The target is a DUF4406 domain-containing protein from a Bacillota bacterium.

Target sequence: MLVYLAHPVASDPVGNYQKAKRIAREIVNRYPEVVPVSPVLNFCYFHEPEERENIMRYCFRLLTKCEELWLTGQWWNSTGCLQEKQVAEESGIPVWIYNLPPVIGASCMEQSIKSGQNSAPIRLALED

Starting binder: DLANELYELQKEIFADENKEEAYSYNKDMLSQLAEIASKKYKEKLSKEEIEKAKILYEVLKEIVKQKAKKDGSKSKLAKEFMKKLDKLYEKLNQ

Modelled complex:
């Protein structure tokens, strides 16, 4: 299952890269059926801000090829993550919240990941 | 006030997770919503602030619902939190 991992970048590019890498490793170790797709790790060769529109365009194309969006890190503080969340919702791609260890409210991912894990991401069942 | 009551409820609801990074994220989200809602002149809120407040409100409510589903002992606290969270969010419409 291809899972798009949204993670902040611009607030701390080096620190966010390290956090995104750690999260992706944790996910691969914990959820053997998940293949994480991290735009932070995949597009780390771009430099902001003059490239942001191109990076976001690439991210949206990549997101629409994934089966789920997982929001990671302090995603609510990231314009990019909020834009990815909106695109996923408009595209009918399920959105989940994944927080660094331990993961809050984890049971909402039963259809996407095997049950019994209290640390599974939280699905955003928001209006509309 | 209402924000302080919400902080105390959140602290109780997530007491078994309060030293964890996930609890600190919930606290940050609540703090930002409370800050936006505490602004006296809502007509001076940017479109971005209004949209962010809606997102934070909906997420905080869902997180508490999921916690209560997973841990039934938190059900009463979760209901109280959601009622107070609704009141906090309604201030944006005043």
């Amino acid at each position: 299952m291809l899972v798009y991992l949204a993670h902040p970048v611009a607030s701390d590019p080096v620190g966010n890269y390290q956090k995104a890498k750690r999260i992706a490793r944790e996910i691969v170790n914990r959820y053997p059926e998940v293949v994480p797709v991290s735009p932070v790790l995949n597009f780390c060769y771009f430099h902001e801000p003059e490239e942001r529109e191109n990076i976001m365009r690439y991210c949206f194309r990549l997101l629409t090829k994934c089966e789920e969006l997982w929001l990671t890190g302090q995603w609510w503080n990231s314009t990019g993550c909020l834009q990815e969340k909106q695109v996923a919702e408009e595209s009918g791609i399920p959105v989940w919240i994944y927080n660094l260890p331990p993961v809050i409210g984890a049971s909402c991912m039963e259809q996407s990941i095997k049950s019994g894990q209290n640390s599974a991401p939280i699905r955003l069942a928001l209006e509309d | 006030d209402l924000a302080n009551e919400l902080y105390e409820l959140q602290k109780e609801i997530f007491a078994d997770e309060n030293k964890e990074e996930a609890y600190s994220y919930n606290k940050d989200m609540l703090s930002q919503l409370a800050e936006i809602a505490s602004k006296k002149y809502k007509e001076k809120l940017s479109k971005e602030e209004i949209e962010k407040a809606k997102i934070l409100y909906e997420v905080l409510k869902e997180i508490v619902k999921q916690k209560a589903k997973k841990d039934g002992s938190k059900s009463k606290l979760a209901k109280e939190f959601m009622k107070k969270l609704d009141k906090l969010y309604e201030k944006l419409n005043q």

All structures and outcomes here are computed, with binding judged from a predicted score for the interface and never measured.

What happens with V59I and Q66E, when the binder's Val59 rests against the target's Trp75 and Ile97, and its Gln66 against Ile122? The modelled interaction gets much weaker, and the starting binder remains the working design. No reliable pose emerges. Isoleucine may crowd a tight site, or the new charge may be unwelcome beside a hydrophobic residue.

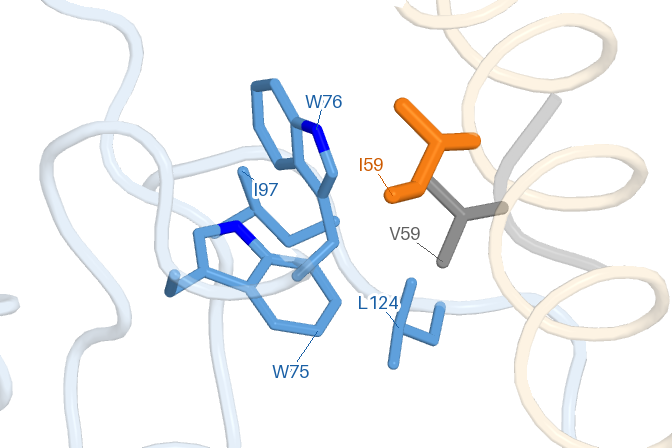
V59I beside Trp75, Trp76, Ile97 and Leu124, with the old side chain gray, the new one orange and target residues blue. In every panel, a dashed line is a polar contact in that particular model; the discussion ignores those that don't recur across predictions.

How do Y23T and Y25F fare, given that the binder's Tyr23 has no lasting contact and its Tyr25 lies against the target's Gly73, Gln74 and Trp76? Predicted affinity falls, so neither is kept. The binder shifts: Phe25 holds Gln74 and Trp76 but trades Gly73 for Pro101, which the binder's Ala22 also meets. Thr23 stays clear. The tyrosine hydroxyl may help seat the ring, though the change at 23 could also matter.

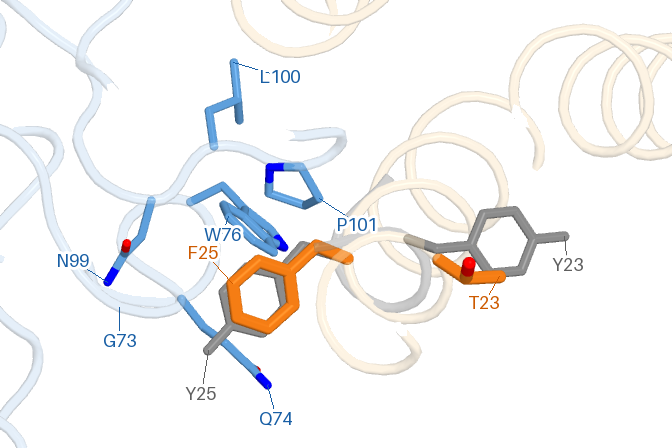
Y25F and Y23T, with the target's Gly73, Gln74, Trp76 and Pro101.

And E20P with L56V, where the binder's Glu20 grazes the target's Pro102 and its Leu56 leans on Trp76? This variant is predicted to bind far worse and is dropped. Its placement is uncertain. Valine may be too short to cover the tryptophan, and proline may disturb the binder's second helix.

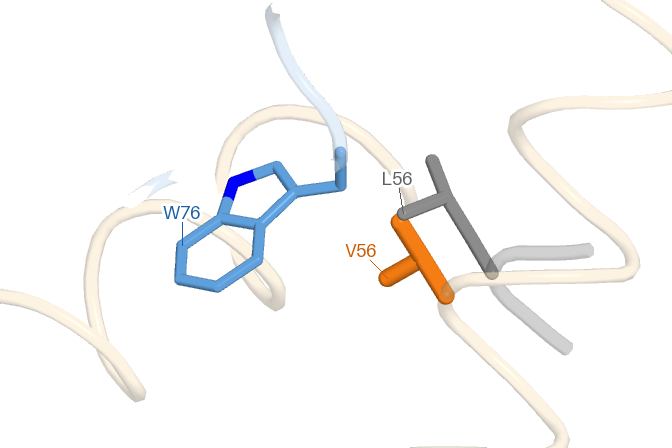
L56V next to the target's Trp76.

Suppose we make Y25R and K52R, replacing the binder's ring against the target's Gly73, Gln74 and Trp76, and its lysine that hydrogen-bonds to the Trp76 backbone? The pair is greatly inferior by the score and is discarded. With no dependable pose, we can only infer that flexible arginine is a poor substitute for an aromatic ring, or that its broad tip fits badly where lysine's did.

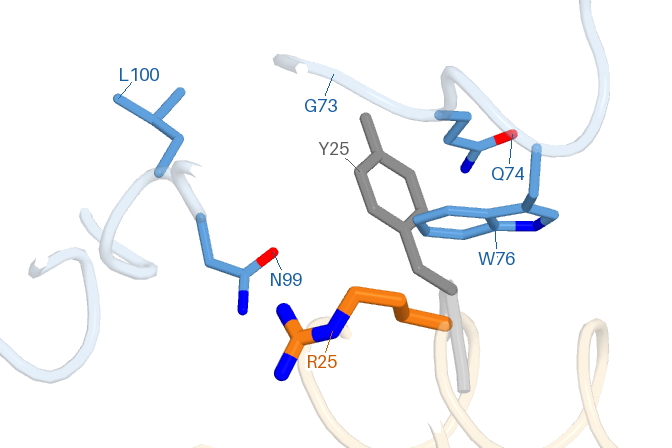
Y25R among the target's Gly73, Gln74 and Trp76.

What of Y25K and Q32L, which alter that same ring and the binder's Gln32, a hydrogen-bonding partner of the target's Asn77? Predicted affinity falls steeply, and the working design stands. The model cannot settle on a pose. Lysine lacks a flat packing face and leucine's side chain cannot hydrogen-bond, so either could be responsible.

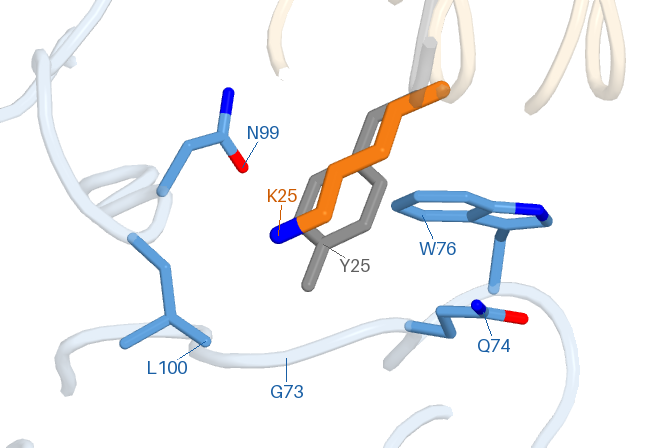
Y25K laid onto the earlier pose, near the target's Gly73, Gln74 and Trp76.

What follows from E20L and E58Q, with the binder's Glu20 skimming the target's Pro102 and its Glu58 near the like-charged Glu127? The modelled interaction gets weaker, so both are left behind. In a shifted pose, Leu20 packs against Pro102 and Gln58 brushes Leu126. Added packing and relief from repulsion both sound helpful, and the contacts do not explain the loss.

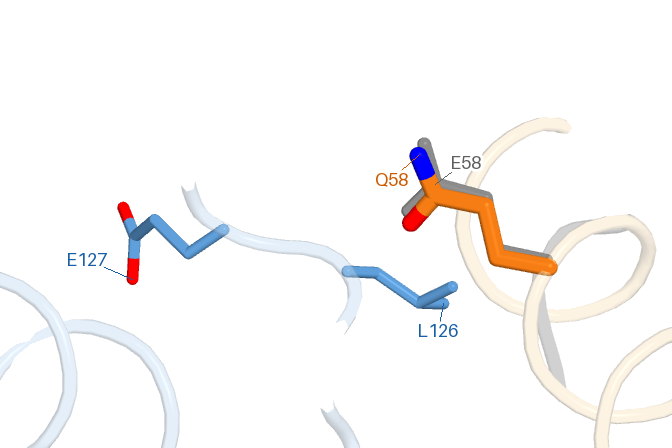
E58Q beside the target's Leu126 and Glu127.

Now consider V59A and K70L: what happens when the binder's valine against the target's Trp75 and Ile97 shrinks, and its lysine grazing Asn118 turns hydrophobic? Predicted affinity rises sharply, and both changes enter the working design. Ala59 keeps Trp75, Leu70 has no steady partner, and the binder moves so that its Ile55 gains the target's Leu82. A smaller side chain may let the third helix settle more snugly, although this trial cannot divide the credit.

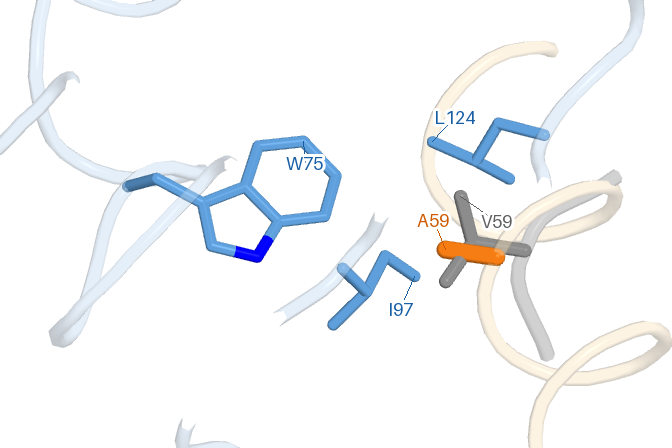
V59A with the target's Trp75, Ile97 and Leu124.

Where do N26F and Q32V take us, when the binder's Asn26 has no regular contact and its Gln32 bonds to the target's Asn77? The result is predicted to bind much worse and is set aside. Neither new residue engages the target. The binder's Glu21 gains a salt bridge to Arg22, but its Asp28 loses hydrogen bonds to Trp76 and Asn77, and its Lys52 lets go of the Trp76 backbone. These polar contacts may depend on one another.

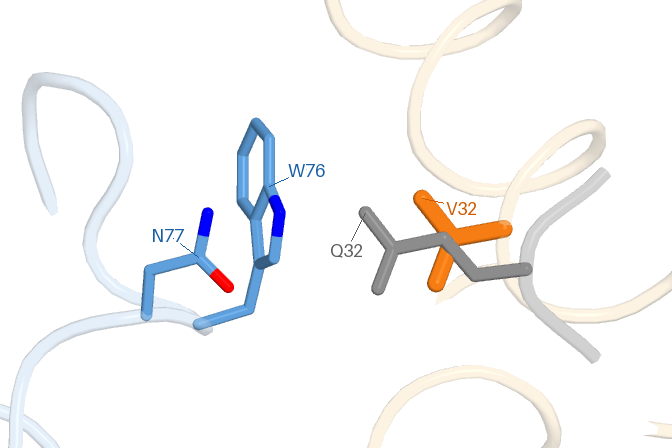
Q32V near the target's Trp76 and Asn77.

How about Q32N and E58I, shortening the binder's link to the target's Asn77 and replacing a glutamate that just reaches Ala125? By the score this is far inferior, and neither change survives. Asn32 only brushes Trp76 and Asn77, while Ile58 packs against Leu124 and Ala125. As the binder moves, its Ile55 swaps Leu82 for Lys85, its Tyr25 meets Gly73 and its Glu21 pairs with Arg22. Asparagine keeps the amide but probably lacks the reach.

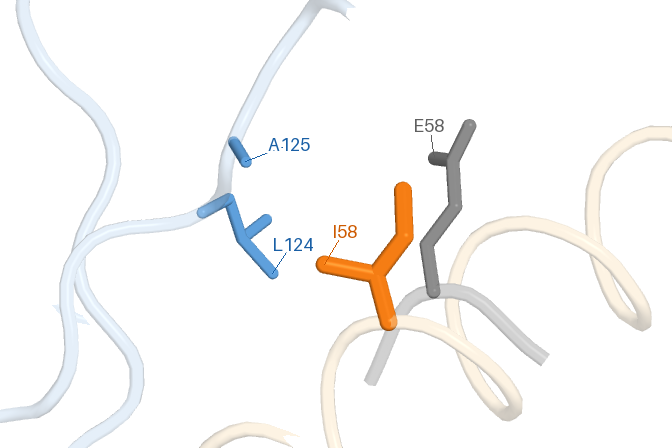
E58I against the target's Leu124 and Ala125.

What do K52I and Q66F do, in place of the binder's bond to the target's Trp76 backbone and its packing on Ile122? The modelled interaction gets far weaker, leaving the working design as it is. No trustworthy pose is found. Isoleucine cannot supply lysine's hydrogen bond, and a wholly nonpolar ring may not suit position 66.

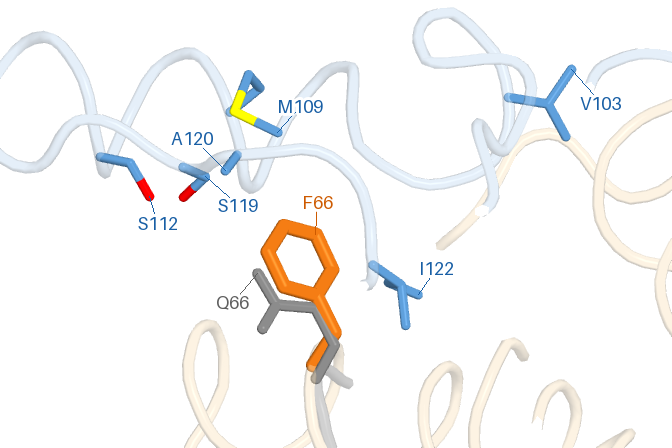
Q66F near the target's Val103, Ser119, Ala120 and Ile122.

What about M29Y and A59F, where the binder's Met29 lies on the target's Trp76 and its Ala59 on Trp75? Predicted affinity drops a long way, and both are rejected. The binder has no well-defined position. Two large, rigid rings may overfill the space around the tryptophans, consistent with alanine appearing in a better design than valine or isoleucine at 59.

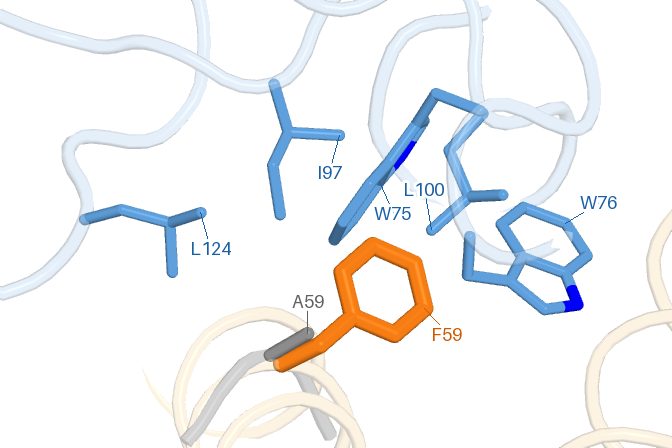
A59F laid onto the earlier pose, by the target's Trp75, Trp76 and Ile97.

And if we try L56K and L70M, when the binder's Leu56 covers the target's Trp76 and its Leu70 has no lasting partner? The variant is predicted to bind far worse and goes no further. Lys56 hardly meets Trp76, and Met70 grazes Asn118. The shifted binder gains contact between its Tyr25 and Gly73 but loses its Lys52 bond to the Trp76 backbone. Lysine probably gives the indole ring poorer hydrophobic cover than leucine.

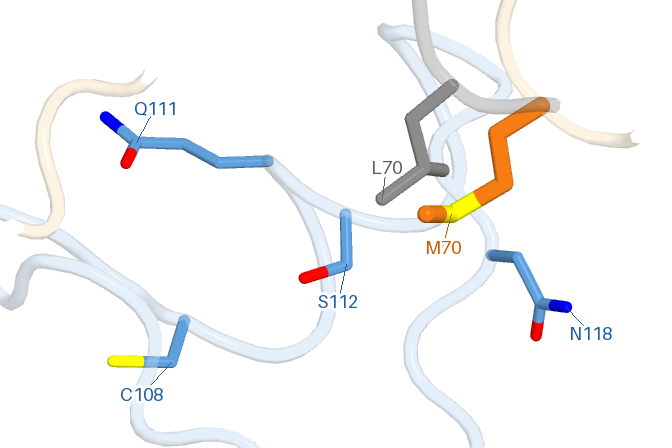
L70M near the target's Cys108, Gln111, Ser112 and Asn118.

What comes of D28Y and K69Y, given that the binder's Asp28 hydrogen-bonds to the target's Trp76 and Asn77, while its Lys69 has no steady contact? The pair proves much inferior by the score and is not retained. Tyr28 packs on Gln74 and Trp76, and Tyr69 stays unengaged. The binder's Tyr25 reaches Gly73, its Gln32 bonds to Trp76, and its Lys52 switches from the Trp76 backbone to Asn77. Packing seems not to replace aspartate's polar anchoring.

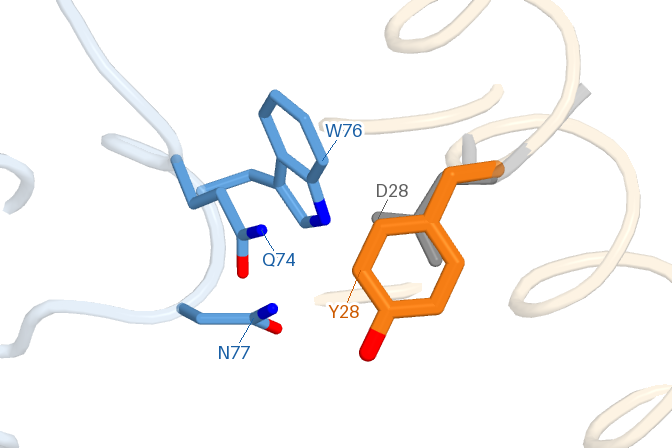
D28Y with the target's Gln74, Trp76 and Asn77, the old binder laid onto the new pose.

How does the binder respond to F14M and D28L, changing its Phe14, which has no steady target contact, and that same aspartate? Predicted affinity again falls heavily, so we keep neither. Met14 stays clear, and Leu28 rests on the target's Gln74 and Trp76. The binder's Gln32 moves from Asn77 to Trp76, its Lys52 moves from the Trp76 backbone to Asn77, and its Tyr25 meets Gly73. Similar rearrangements with different companion changes point to the loss of Asp28 as the likely cause.

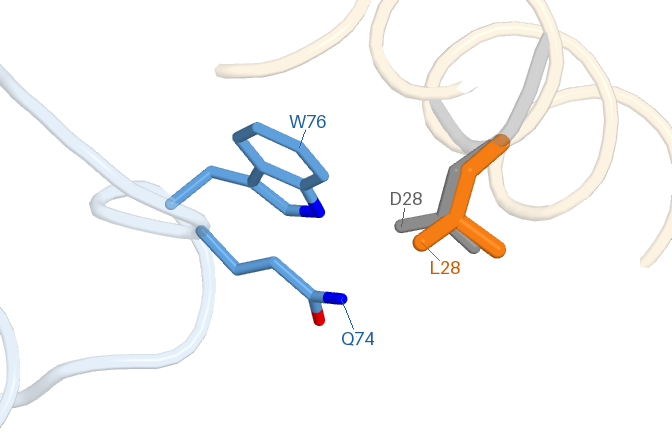
D28L with the target's Gln74 and Trp76, the old binder laid onto the new pose.

What should we expect from A22Y and K52V, with the binder's Ala22 just touching the target's Pro101 and its Lys52 bonded to the Trp76 backbone? The modelled interaction gets much weaker, and the pair is abandoned. Tyr22 packs on Asn99 and Pro101, but Val52 merely skims Trp76. The binder's Asp28 loses its bonds to Trp76 and Asn77, although its Gln32 gains one to Trp76 and its Glu21 pairs with Arg22. Losing lysine, adding bulk at 22, or both may unseat the polar network.

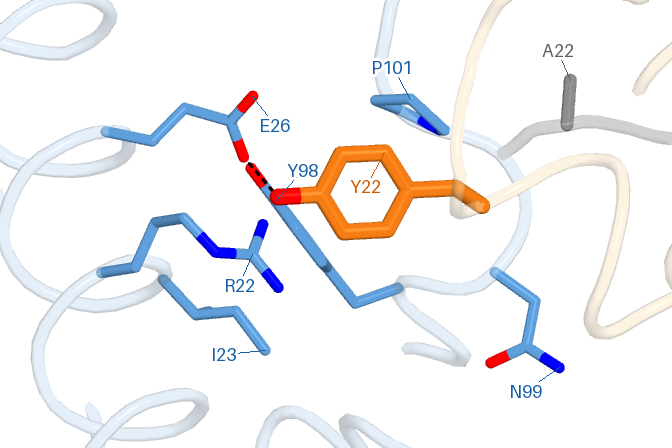
A22Y near the target's Tyr98, Asn99 and Pro101, the old binder laid onto the new pose.

Then what of A22V and Q66H, altering the same alanine near the target's Pro101 and the binder's glutamine against Ile122? This design is predicted to bind better and becomes the working design. In the adjusted pose Val22 has no steady contact, while His66 packs on Val103 and hydrogen-bonds to the backbone of Pro102 and Val103. Histidine offers a ring that can also donate hydrogen bonds, unlike the glutamate or phenylalanine tried earlier. That plausibly explains the gain, though Val22 may contribute.

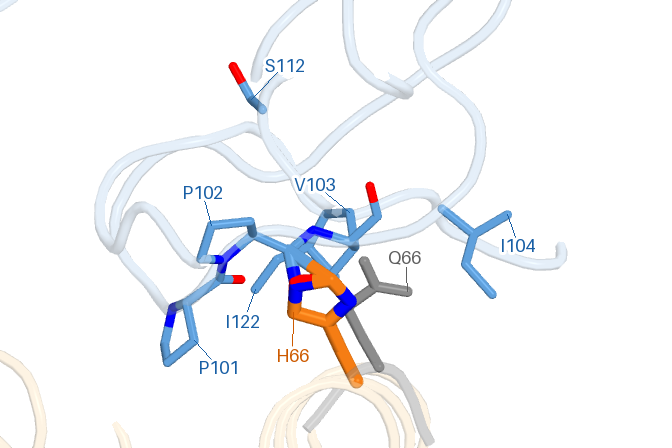
Q66H beside the target's Pro102, Val103 and Ile122.

What happens with L56Y and K67Y, when the binder's Leu56 sits on the target's Trp76 and its Lys67 grazes Pro101? Predicted affinity is far lower, and both are dropped. Tyr56 still packs on Trp76, and Tyr67 lightly touches Asn99, Val103 and Ile122. However, the binder's Lys52 loses its backbone bond and its Glu58 approaches the like-charged Asp128. The larger rings may push the third helix out of place.

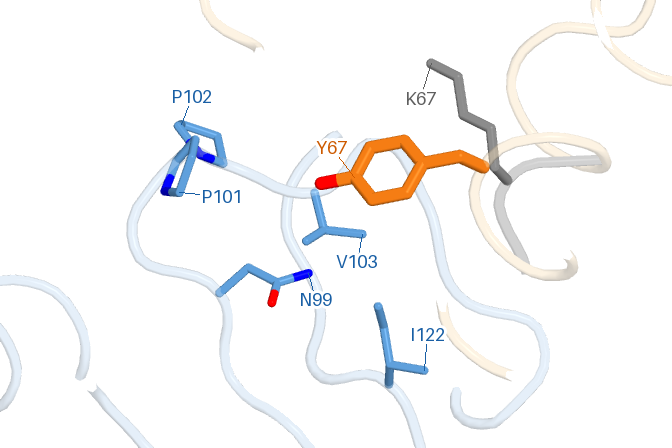
K67Y near the target's Asn99, Val103 and Ile122.

How do E51K and L70R compare, given that the binder's Glu51 has no regular partner and its Leu70 now rests on the target's Pro102? Predicted affinity is about the same, so the working design is unchanged. With a shift in pose, Lys51 hydrogen-bonds to Gln86 and Arg70 brushes Ala120. The new bond may offset the lost packing, or neither position may matter much.

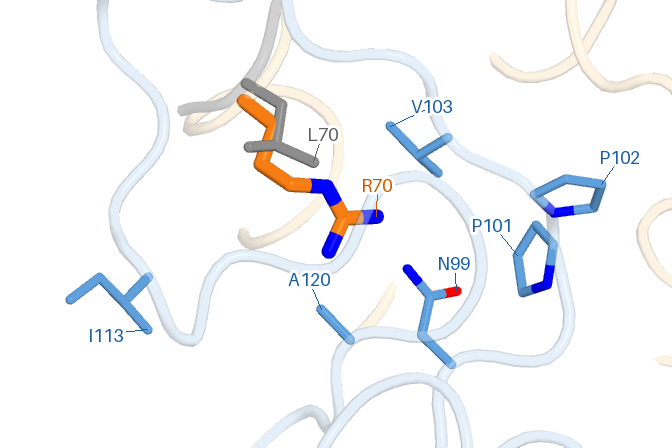
L70R near the target's Pro102, Val103 and Ala120.

What about Q32I and I55P, replacing the binder's bond to the target's Asn77 and its packing on Trp75 and Leu82? The modelled interaction gets far weaker, and neither is adopted. No convincing pose forms. Isoleucine cannot make glutamine's hydrogen bond, and proline is likely to distort the third helix where it meets the target.

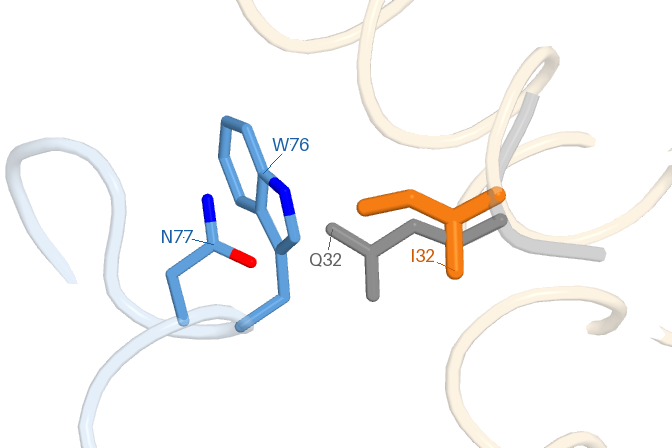
Q32I laid onto the earlier pose, by the target's Trp76 and Asn77.

The best design overall carries A22V, V59A, Q66H and K70L. It has a confidently modelled interface and is predicted to bind far better than the start.

Final binder: DLANELYELQKEIFADENKEEVYSYNKDMLSQLAEIASKKYKEKLSKEEIEKAKILYEALKEIVKHKAKLDGSKSKLAKEFMKKLDKLYEKLNQ

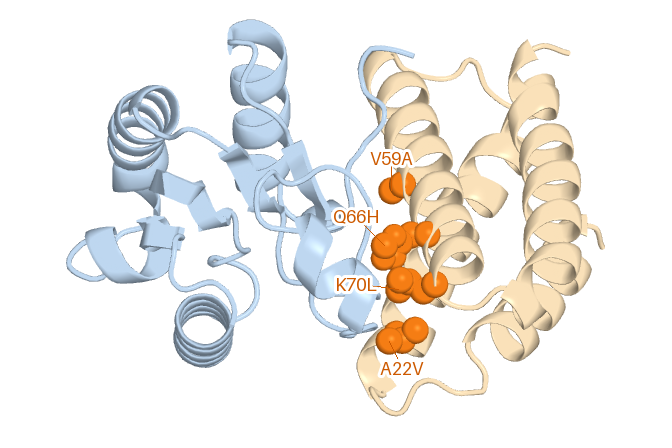
The whole final complex, with the target pale blue, the binder pale orange and side chains that differ from the start as orange spheres.

So what does this target want? Since changes came in pairs, each preference is an inference, but the predictions favor a binder built around the target's Trp75, Trp76 and Asn77. They favor aromatic Tyr25 against Gly73, Gln74 and Trp76, with hydrophobic Met29 and Leu56 also covering Trp76. Beside these belong the binder's hydrogen-bonding residues: Asp28 for Trp76 and Asn77, Gln32 with its full reach to Asn77, and Lys52 for the Trp76 backbone.

Along the binder's third helix, they favor hydrophobic Ile55 on the target's Trp75 and Leu82, a small residue at 59, and a hydrogen-bonding ring at 66 for the Pro102 and Val103 backbone. The binder's Ile63 packs on Ile97, Leu100 and Ile122, and its Glu62 on Leu124 and Ala125, though neither was varied. Positions 51 and 70 appear more tolerant.

The predictions disfavor swapping the polar anchors for hydrophobic side chains, placing a positive charge at 25 or 56, adding bulk at 29, 56 or 59, and putting proline in the contacting helices. New contacts at the edge do not make up for disturbing the network around the target's Trp76.